Single-residue changes in a nanobody designed against YtxJ

The target was the bacillithiol system protein YtxJ from Bacillaceae.

Target sequence: MIELKELQSNEELEQVWENSQQNPVLLFKHSTTCPISAGAFKQYQSFLEASDENLDGYIVKVIESKDISNQIAAETNVKHESPQIFLIKDKEVLWHTSHSKITAESISRELKNA

Starting nanobody, numbered sequentially along the chain: QVQLQESGGGLVQPGGSLRLSCAASGDTSNIFAMGWYRQAPGHQRELVAVKFLIARPEYTESVKGRFTISRDNARKMVYLQMNSLKPEDTAVYYCNAEKYYNVGGDLVTEDYWGQGTQVTVSS

Backbone model:
Amino acid sequence: MIELKELQSNEELEQVWENSQQNPVLLFKHSTTCPISAGAFKQYQSFLEASDENLDGYIVKVIESKDISNQIAAETNVKHESPQIFLIKDKEVLWHTSHSKITAESISRELKNA
Amino acid sequence: QVQLQESGGGLVQPGGSLRLSCAASGDTSNIFAMGWYRQAPGHQRELVAVKFLIARPEYTESVKGRFTISRDNARKMVYLQMNSLKPEDTAVYYCNAEKYYNVGGDLVTEDYWGQGTQVTVSS
């Protein structure tokens, strides 16, 4: 089981980038008012609950923390979407996807390919 | 608000190497990308290489395998190692930095440019 952590400051995001050099990072952009985001978030939670991998799991609420969401888009050069998930390692985006493509299966598959 | 200072240009023979350096100073907060562009006489300025903070480097096709961009984010430096230089690489090379701003919840970006450094590849 991997603990999910919410990012609430730019400094926390900077630490996530640094931590990606130690362990792979999953970073999820969540819209708390969107049913598609709720469905994708359940898939992400299901993966985290079932996994014993050595990785770090994060969430950003895109409406409540819009400045952090914007920072992610700028620093990764990946267009903002919601919901959206990133797999990051060594300060590089290895994979990202959005909406209904976010499943526990797709996350597991991309981690094996990392 | 950001000043960029290039160095390392010059005259070199075909097949030679040069290393360009660019230092950013001033208000360097929120710089999310640094890179190199070039402009040959009679041509438009074109991207050579760019490094976003959390992304693999990107290169224009004609320099892949010959040029390597690297960044030292702590020192606000970007470098371009240019190997196997060809006459068609002759150009003024410009350092670029991009900053982001959050304005009313919108992402706004702004480019900053150096003065350019001449690279001449001639026998």

All structures described here, and every gain, loss or lack of change in binding, were computed rather than measured.

The first variant, E58→Q in the binder's CDR2, strengthened the modelled interaction and became the baseline. Both side chains only grazed the target's loop residue N77, and binder L107 lost its contact with target A74, so the contacts did not explain the gain. Removing a negative charge may have helped against a site containing the acidic D67, E75 and E92.

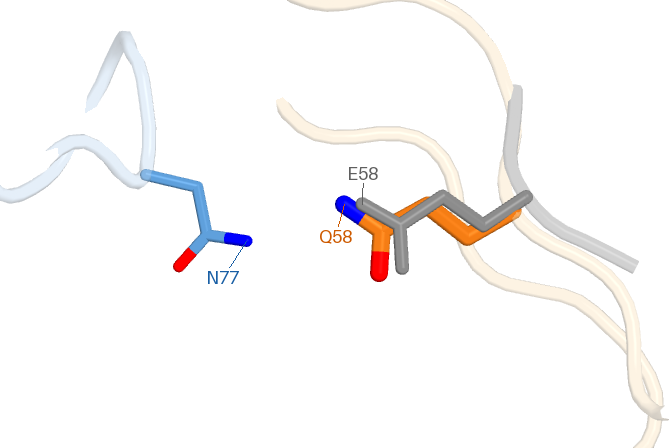
E58→Q beside target N77, with the old side chain in gray, the new one in orange and the target in blue. Dashes in these pictures mark polar contacts in a single prediction; a bond that most other predictions lack is treated as absent in the text.

With F32→L in CDR1, the predicted interaction became much weaker, and the change was discarded. F32 had rested against A74 and E75 on a target helix, whereas the leucine variant could not be placed reliably on the target. Leucine is also hydrophobic, which suggested that the flat shape of the ring mattered more than its hydrophobicity.

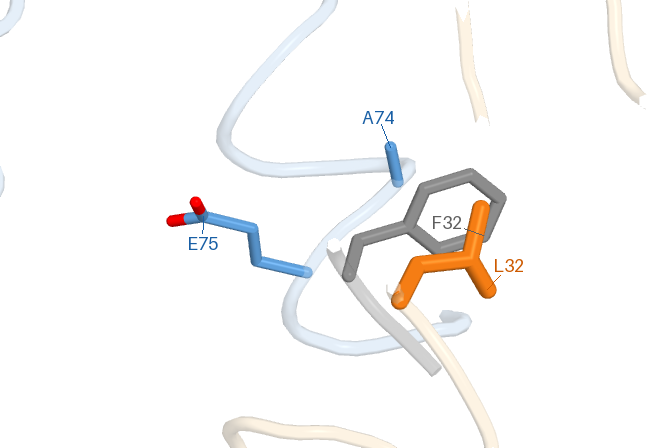
F32→L, shown with target A74 and E75.

F32→H left the modelled strength about the same, so the baseline kept phenylalanine. Histidine preserved the packing against target A74 and E75 and added a hydrogen bond to the A74 backbone. Elsewhere, binder L107 regained its contact with A74, while binder Y100 lost a hydrogen bond to target Q71. Together with the leucine result, this pointed to a preference for an aromatic ring, even a polar one.

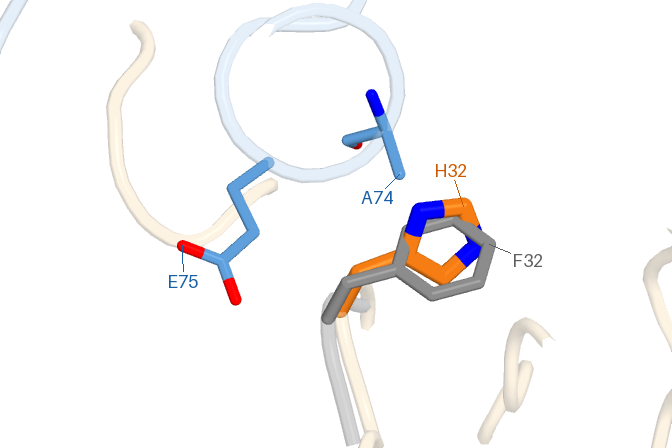
F32→H, shown with target A74 and E75.

In CDR3, Y100→R sharply weakened the computed interaction and was not kept. The tyrosine had lain across Q71, A74 and E75 of the target helix and formed a hydrogen bond to Q71. With arginine there was no dependable binding arrangement. A positive charge might seem suited to the nearby E75, but the long, flexible side chain probably could not replace the ring's broad packing surface.

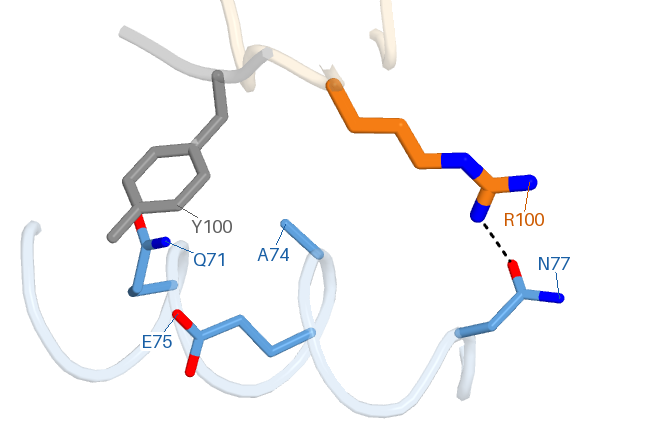
Y100→R with target Q71, A74, E75 and N77.

E98→K, also in CDR3, made the modelled interaction stronger and was added to the baseline. Neither residue touched the target consistently, and the only difference in contacts was that binder Y100 stopped packing against target E75. The gain therefore had no direct explanation at the interface. As with E58→Q, the binder became less negative, which may have suited the acidic site at longer range.

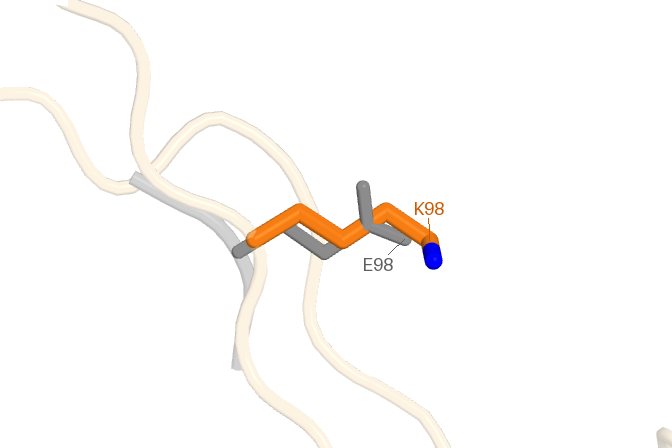
E98→K, with no target residue near enough to be drawn.

Y100→R was then repeated on the baseline carrying K98, where it produced a far weaker predicted interaction and was rejected. In this background the tyrosine packed against target Q71 and A74, and the arginine variant again had no reliable placement. The ring thus appeared important even when it made no steady contact with E75.

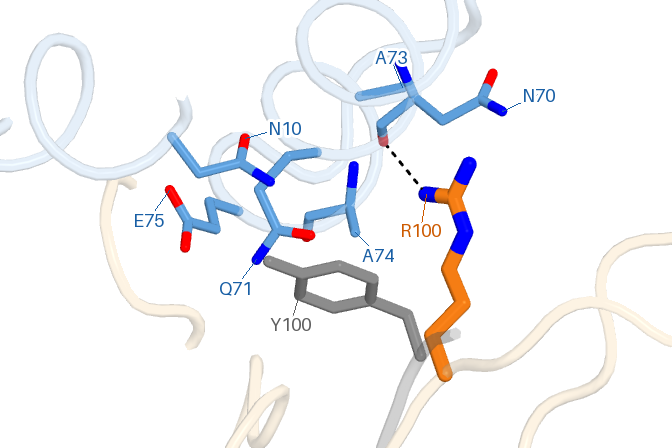
Y100→R with target N10, N70, Q71, A73, A74 and E75.

The CDR3 change V103→G yielded a stronger modelled interaction and was carried forward. Valine had made no lasting contact with the target, but the glycine backbone formed a hydrogen bond to D67 on the helix. The neighbouring binder residue N102 gave up its hydrogen bond to target N70. Glycine can adopt backbone angles that a branched residue cannot, and this freedom may have let the loop settle against D67.

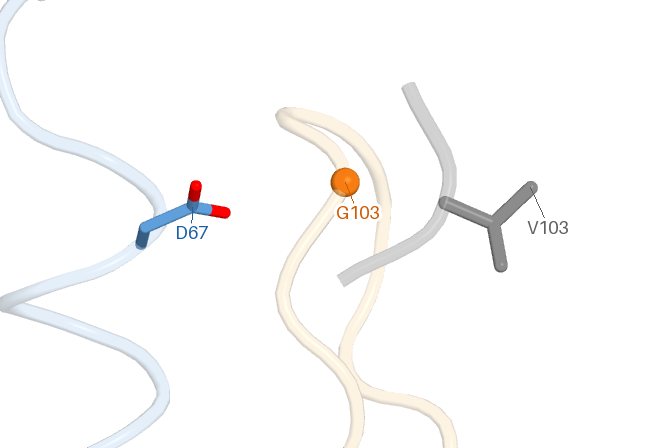
V103→G beside target D67.

Predicted binding weakened greatly with F52→P in CDR2, and the baseline was unchanged. Proline still packed against target N77, as phenylalanine had, and binder Y100 even gained a hydrogen bond to target E75. The contacts alone did not account for the loss. Proline offers much less surface than an aromatic ring, and it may also have constrained the backbone leading into the rest of CDR2.

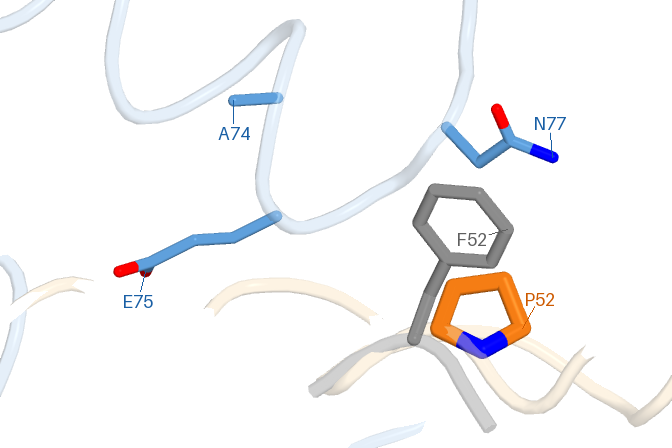
F52→P with target A74, E75 and N77.

I54→T in CDR2 also left the modelled interaction much weaker and was dropped. Isoleucine had packed against target W17, E75, T76, K91 and E92, bridging helices, a loop and a strand, while its backbone formed a hydrogen bond with that of E75. Threonine kept that bond but packed only against W17 and K91. It added side-chain hydrogen bonds to the E75 and T76 backbones and a backbone bond with target V93. Binder L53 also gained a backbone bond with E75, while binder R56 stopped packing against E92. The extra hydrogen bonds evidently did not make up for the lost nonpolar packing.

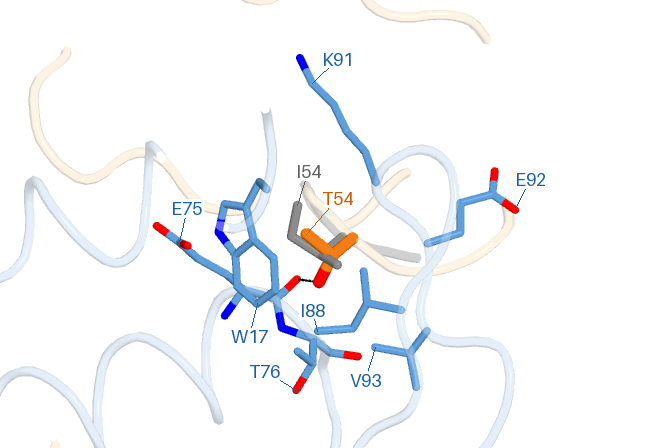
I54→T among target W17, E75, T76, I88, K91, E92 and V93.

For L107→N in CDR3, the computed interaction was far weaker, so leucine stayed. It had packed against N70 and A74 of the target helix, whereas asparagine made no steady contact. Binder Y100 also lost its packing against A74, and the backbone of binder G105 lost its hydrogen bond to N70. These wider losses suggested that leucine helped hold the whole loop against the helix.

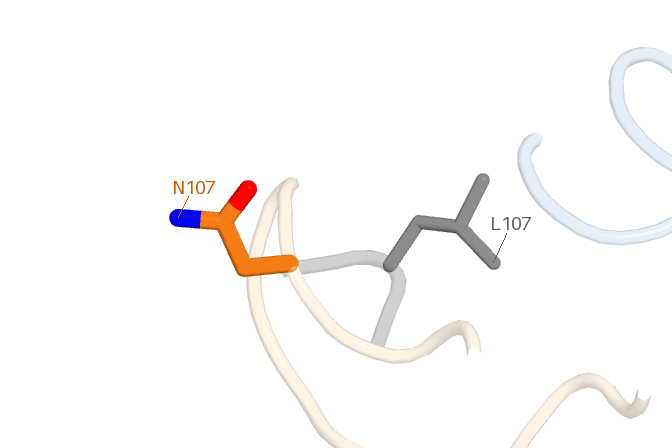
L107→N, with the old binder overlaid on the new pose and no target residue close enough to be drawn.

L107→T weakened the modelled interaction by a large margin and was likewise set aside. Threonine packed against target N70 and formed a hydrogen bond to it, but did not reach A74, and binder Y100 again lost that contact too. Both polar replacements thus uncovered the small, nonpolar A74, which probably needed a hydrophobic partner with the reach of leucine.

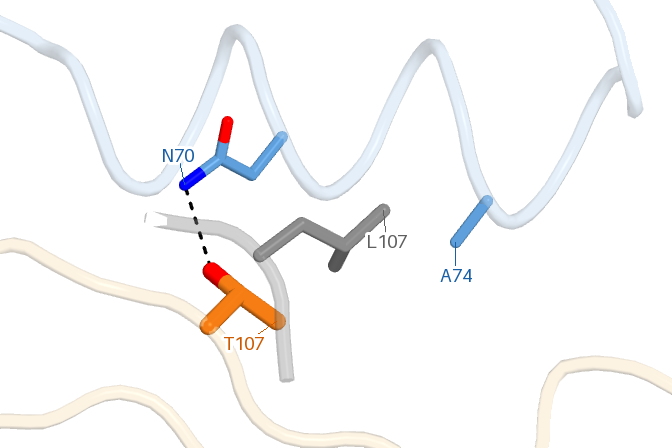
L107→T with target N70 and A74.

Y100→D gave a much weaker predicted interaction and was not adopted. In the baseline carrying G103, tyrosine formed a hydrogen bond to target Q71 and packed against Q71, A74 and E75. The aspartate variant had no trustworthy bound structure. Aspartate may have been repelled by E75, but since arginine had also been unfavorable, loss of the ring was the simpler explanation.

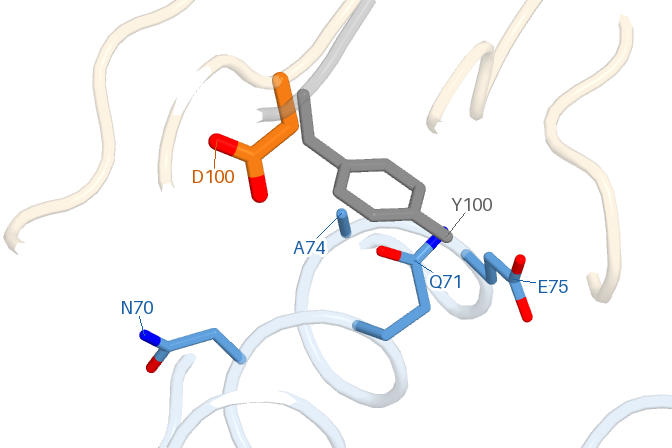
Y100→D with target N70, Q71, A74 and E75.

After F52→L, the modelled interaction was far weaker, and phenylalanine was retained. Leucine still packed against target N77 and no other contact changed, so the cause was not evident from the contacts. Because leucine lacks the backbone restriction of proline, the results at this position together implied a need for the size or flatness of the aromatic side chain.

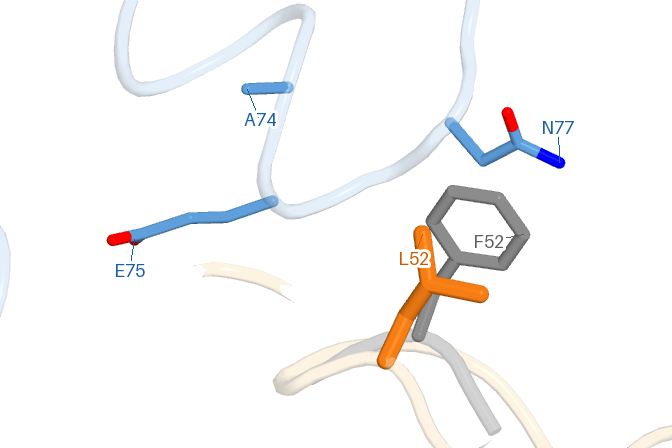
F52→L with target A74, E75 and N77.

A55→F in CDR2 caused a large weakening of the computed interaction and was discarded. Alanine had only brushed target E75, T76, K91 and E92. Phenylalanine gained no firm packing and no longer touched E92, and the adjacent binder residue R56 lost both its packing and its salt bridge with E92. The bulky ring may have displaced this part of the loop from the target strand.

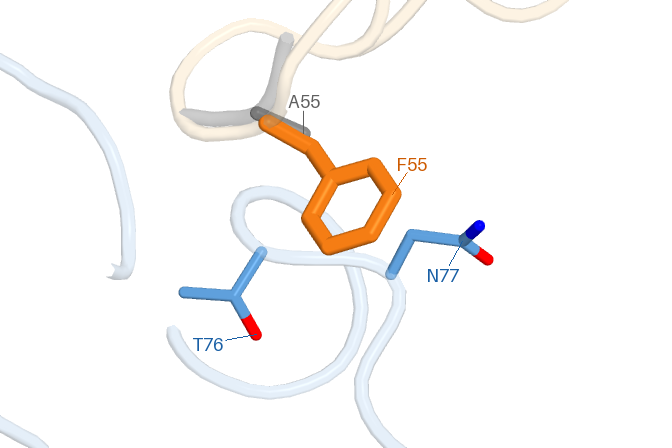
A55→F with target T76 and N77.

The modelled interaction also became much weaker with A55→D, which was rejected. In place of the light contacts of alanine, aspartate formed a backbone hydrogen bond with target K91, and the hydrogen bond from binder Y100 moved from target Q71 to E75. A negative charge near E75 and E92 was plausibly unfavorable. Taken with the phenylalanine result, this suggested that the position suited a small, neutral residue.

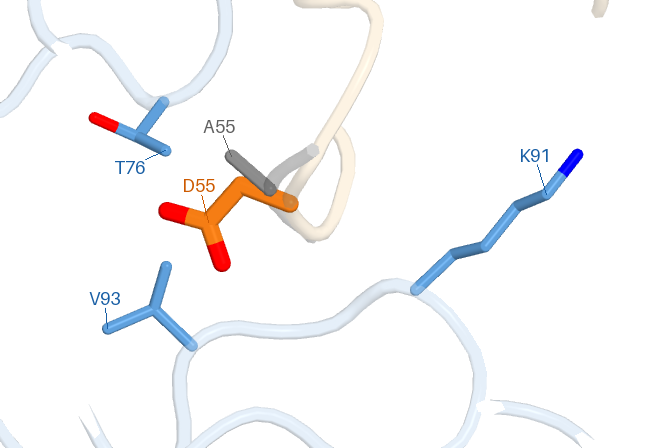
A55→D with target T76, K91 and V93.

When Y100→R was tested on the baseline carrying G103, predicted binding was far weaker, and tyrosine remained. Its hydrogen bond to target Q71 and its packing against Q71, A74 and E75 again gave way to an uncertain placement of the binder. The glycine in the loop had not made arginine any more acceptable.

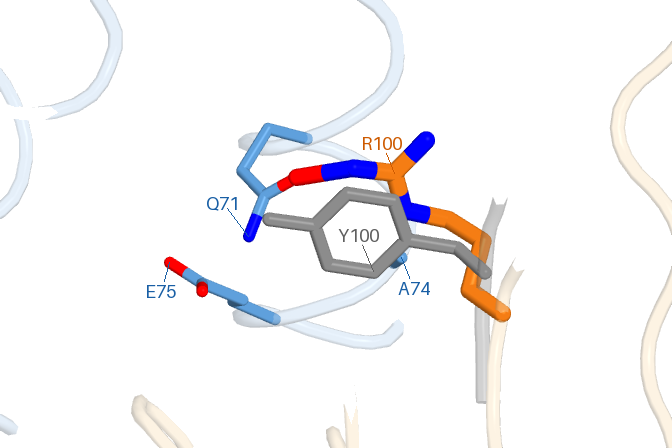
Y100→R with target Q71, A74 and E75.

L53→N in CDR2 strengthened the modelled interaction and entered the baseline. Leucine had simply packed against target E75, while asparagine kept that packing and added a hydrogen bond to the same residue. An amide probably complemented the charged glutamate better than a hydrocarbon did. Unlike the polar changes at positions 54 and 107, this one cost no existing contact.

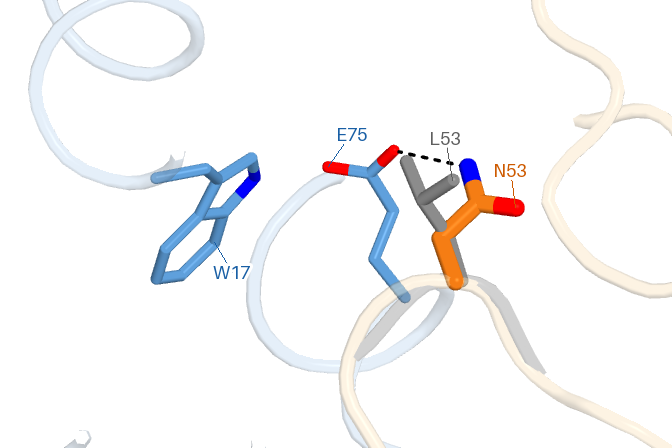
L53→N with target W17 and E75.

The best design combined L53→N, E58→Q, E98→K and V103→G. Its predicted interaction was much stronger than that of the starting nanobody, and its interface was modelled with confidence.

Final sequence: QVQLQESGGGLVQPGGSLRLSCAASGDTSNIFAMGWYRQAPGHQRELVAVKFNIARPQYTESVKGRFTISRDNARKMVYLQMNSLKPEDTAVYYCNAKKYYNGGGDLVTEDYWGQGTQVTVSS

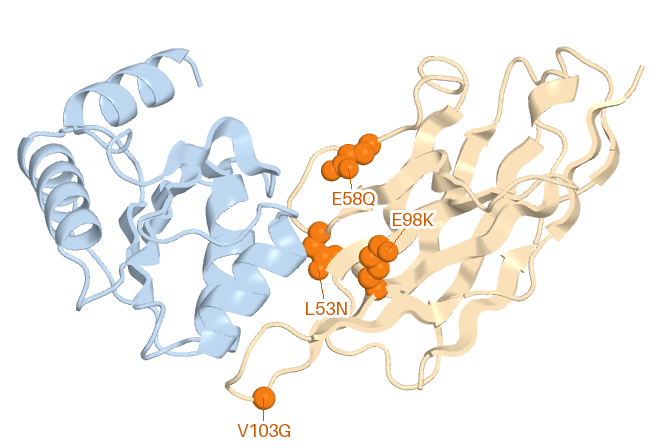
The final complex, with the target in pale blue, the binder in pale orange and the side chains that differ from the start as orange spheres.

Overall, the predictions favored a binder that covered the target helix around A74 with aromatic and hydrophobic side chains. This meant tyrosine at position 100 against Q71 and A74, phenylalanine or histidine at 32 against A74 and E75, and leucine at 107 against N70 and A74. In CDR2, they favored phenylalanine at 52 beside N77, the hydrophobic isoleucine at 54 between W17, T76 and K91, and a small, neutral residue at 55 next to the salt bridge from binder R56 to target E92.

Polar contacts were favored where packing was preserved, as with binder N53 at target E75 and the backbone of binder G103 at target D67. In the final model, the binder's G104 and G105 backbones also formed hydrogen bonds to target D67 and N70, respectively, and binder D106 formed a salt bridge with target K66. Removing acidic residues at binder positions 58 and 98 was favored too, although the reason remained uncertain. The predictions argued against removing the rings at 32, 52 and 100, adding bulk or negative charge at 55, and trading hydrophobic packing at 54 or 107 for hydrogen bonds.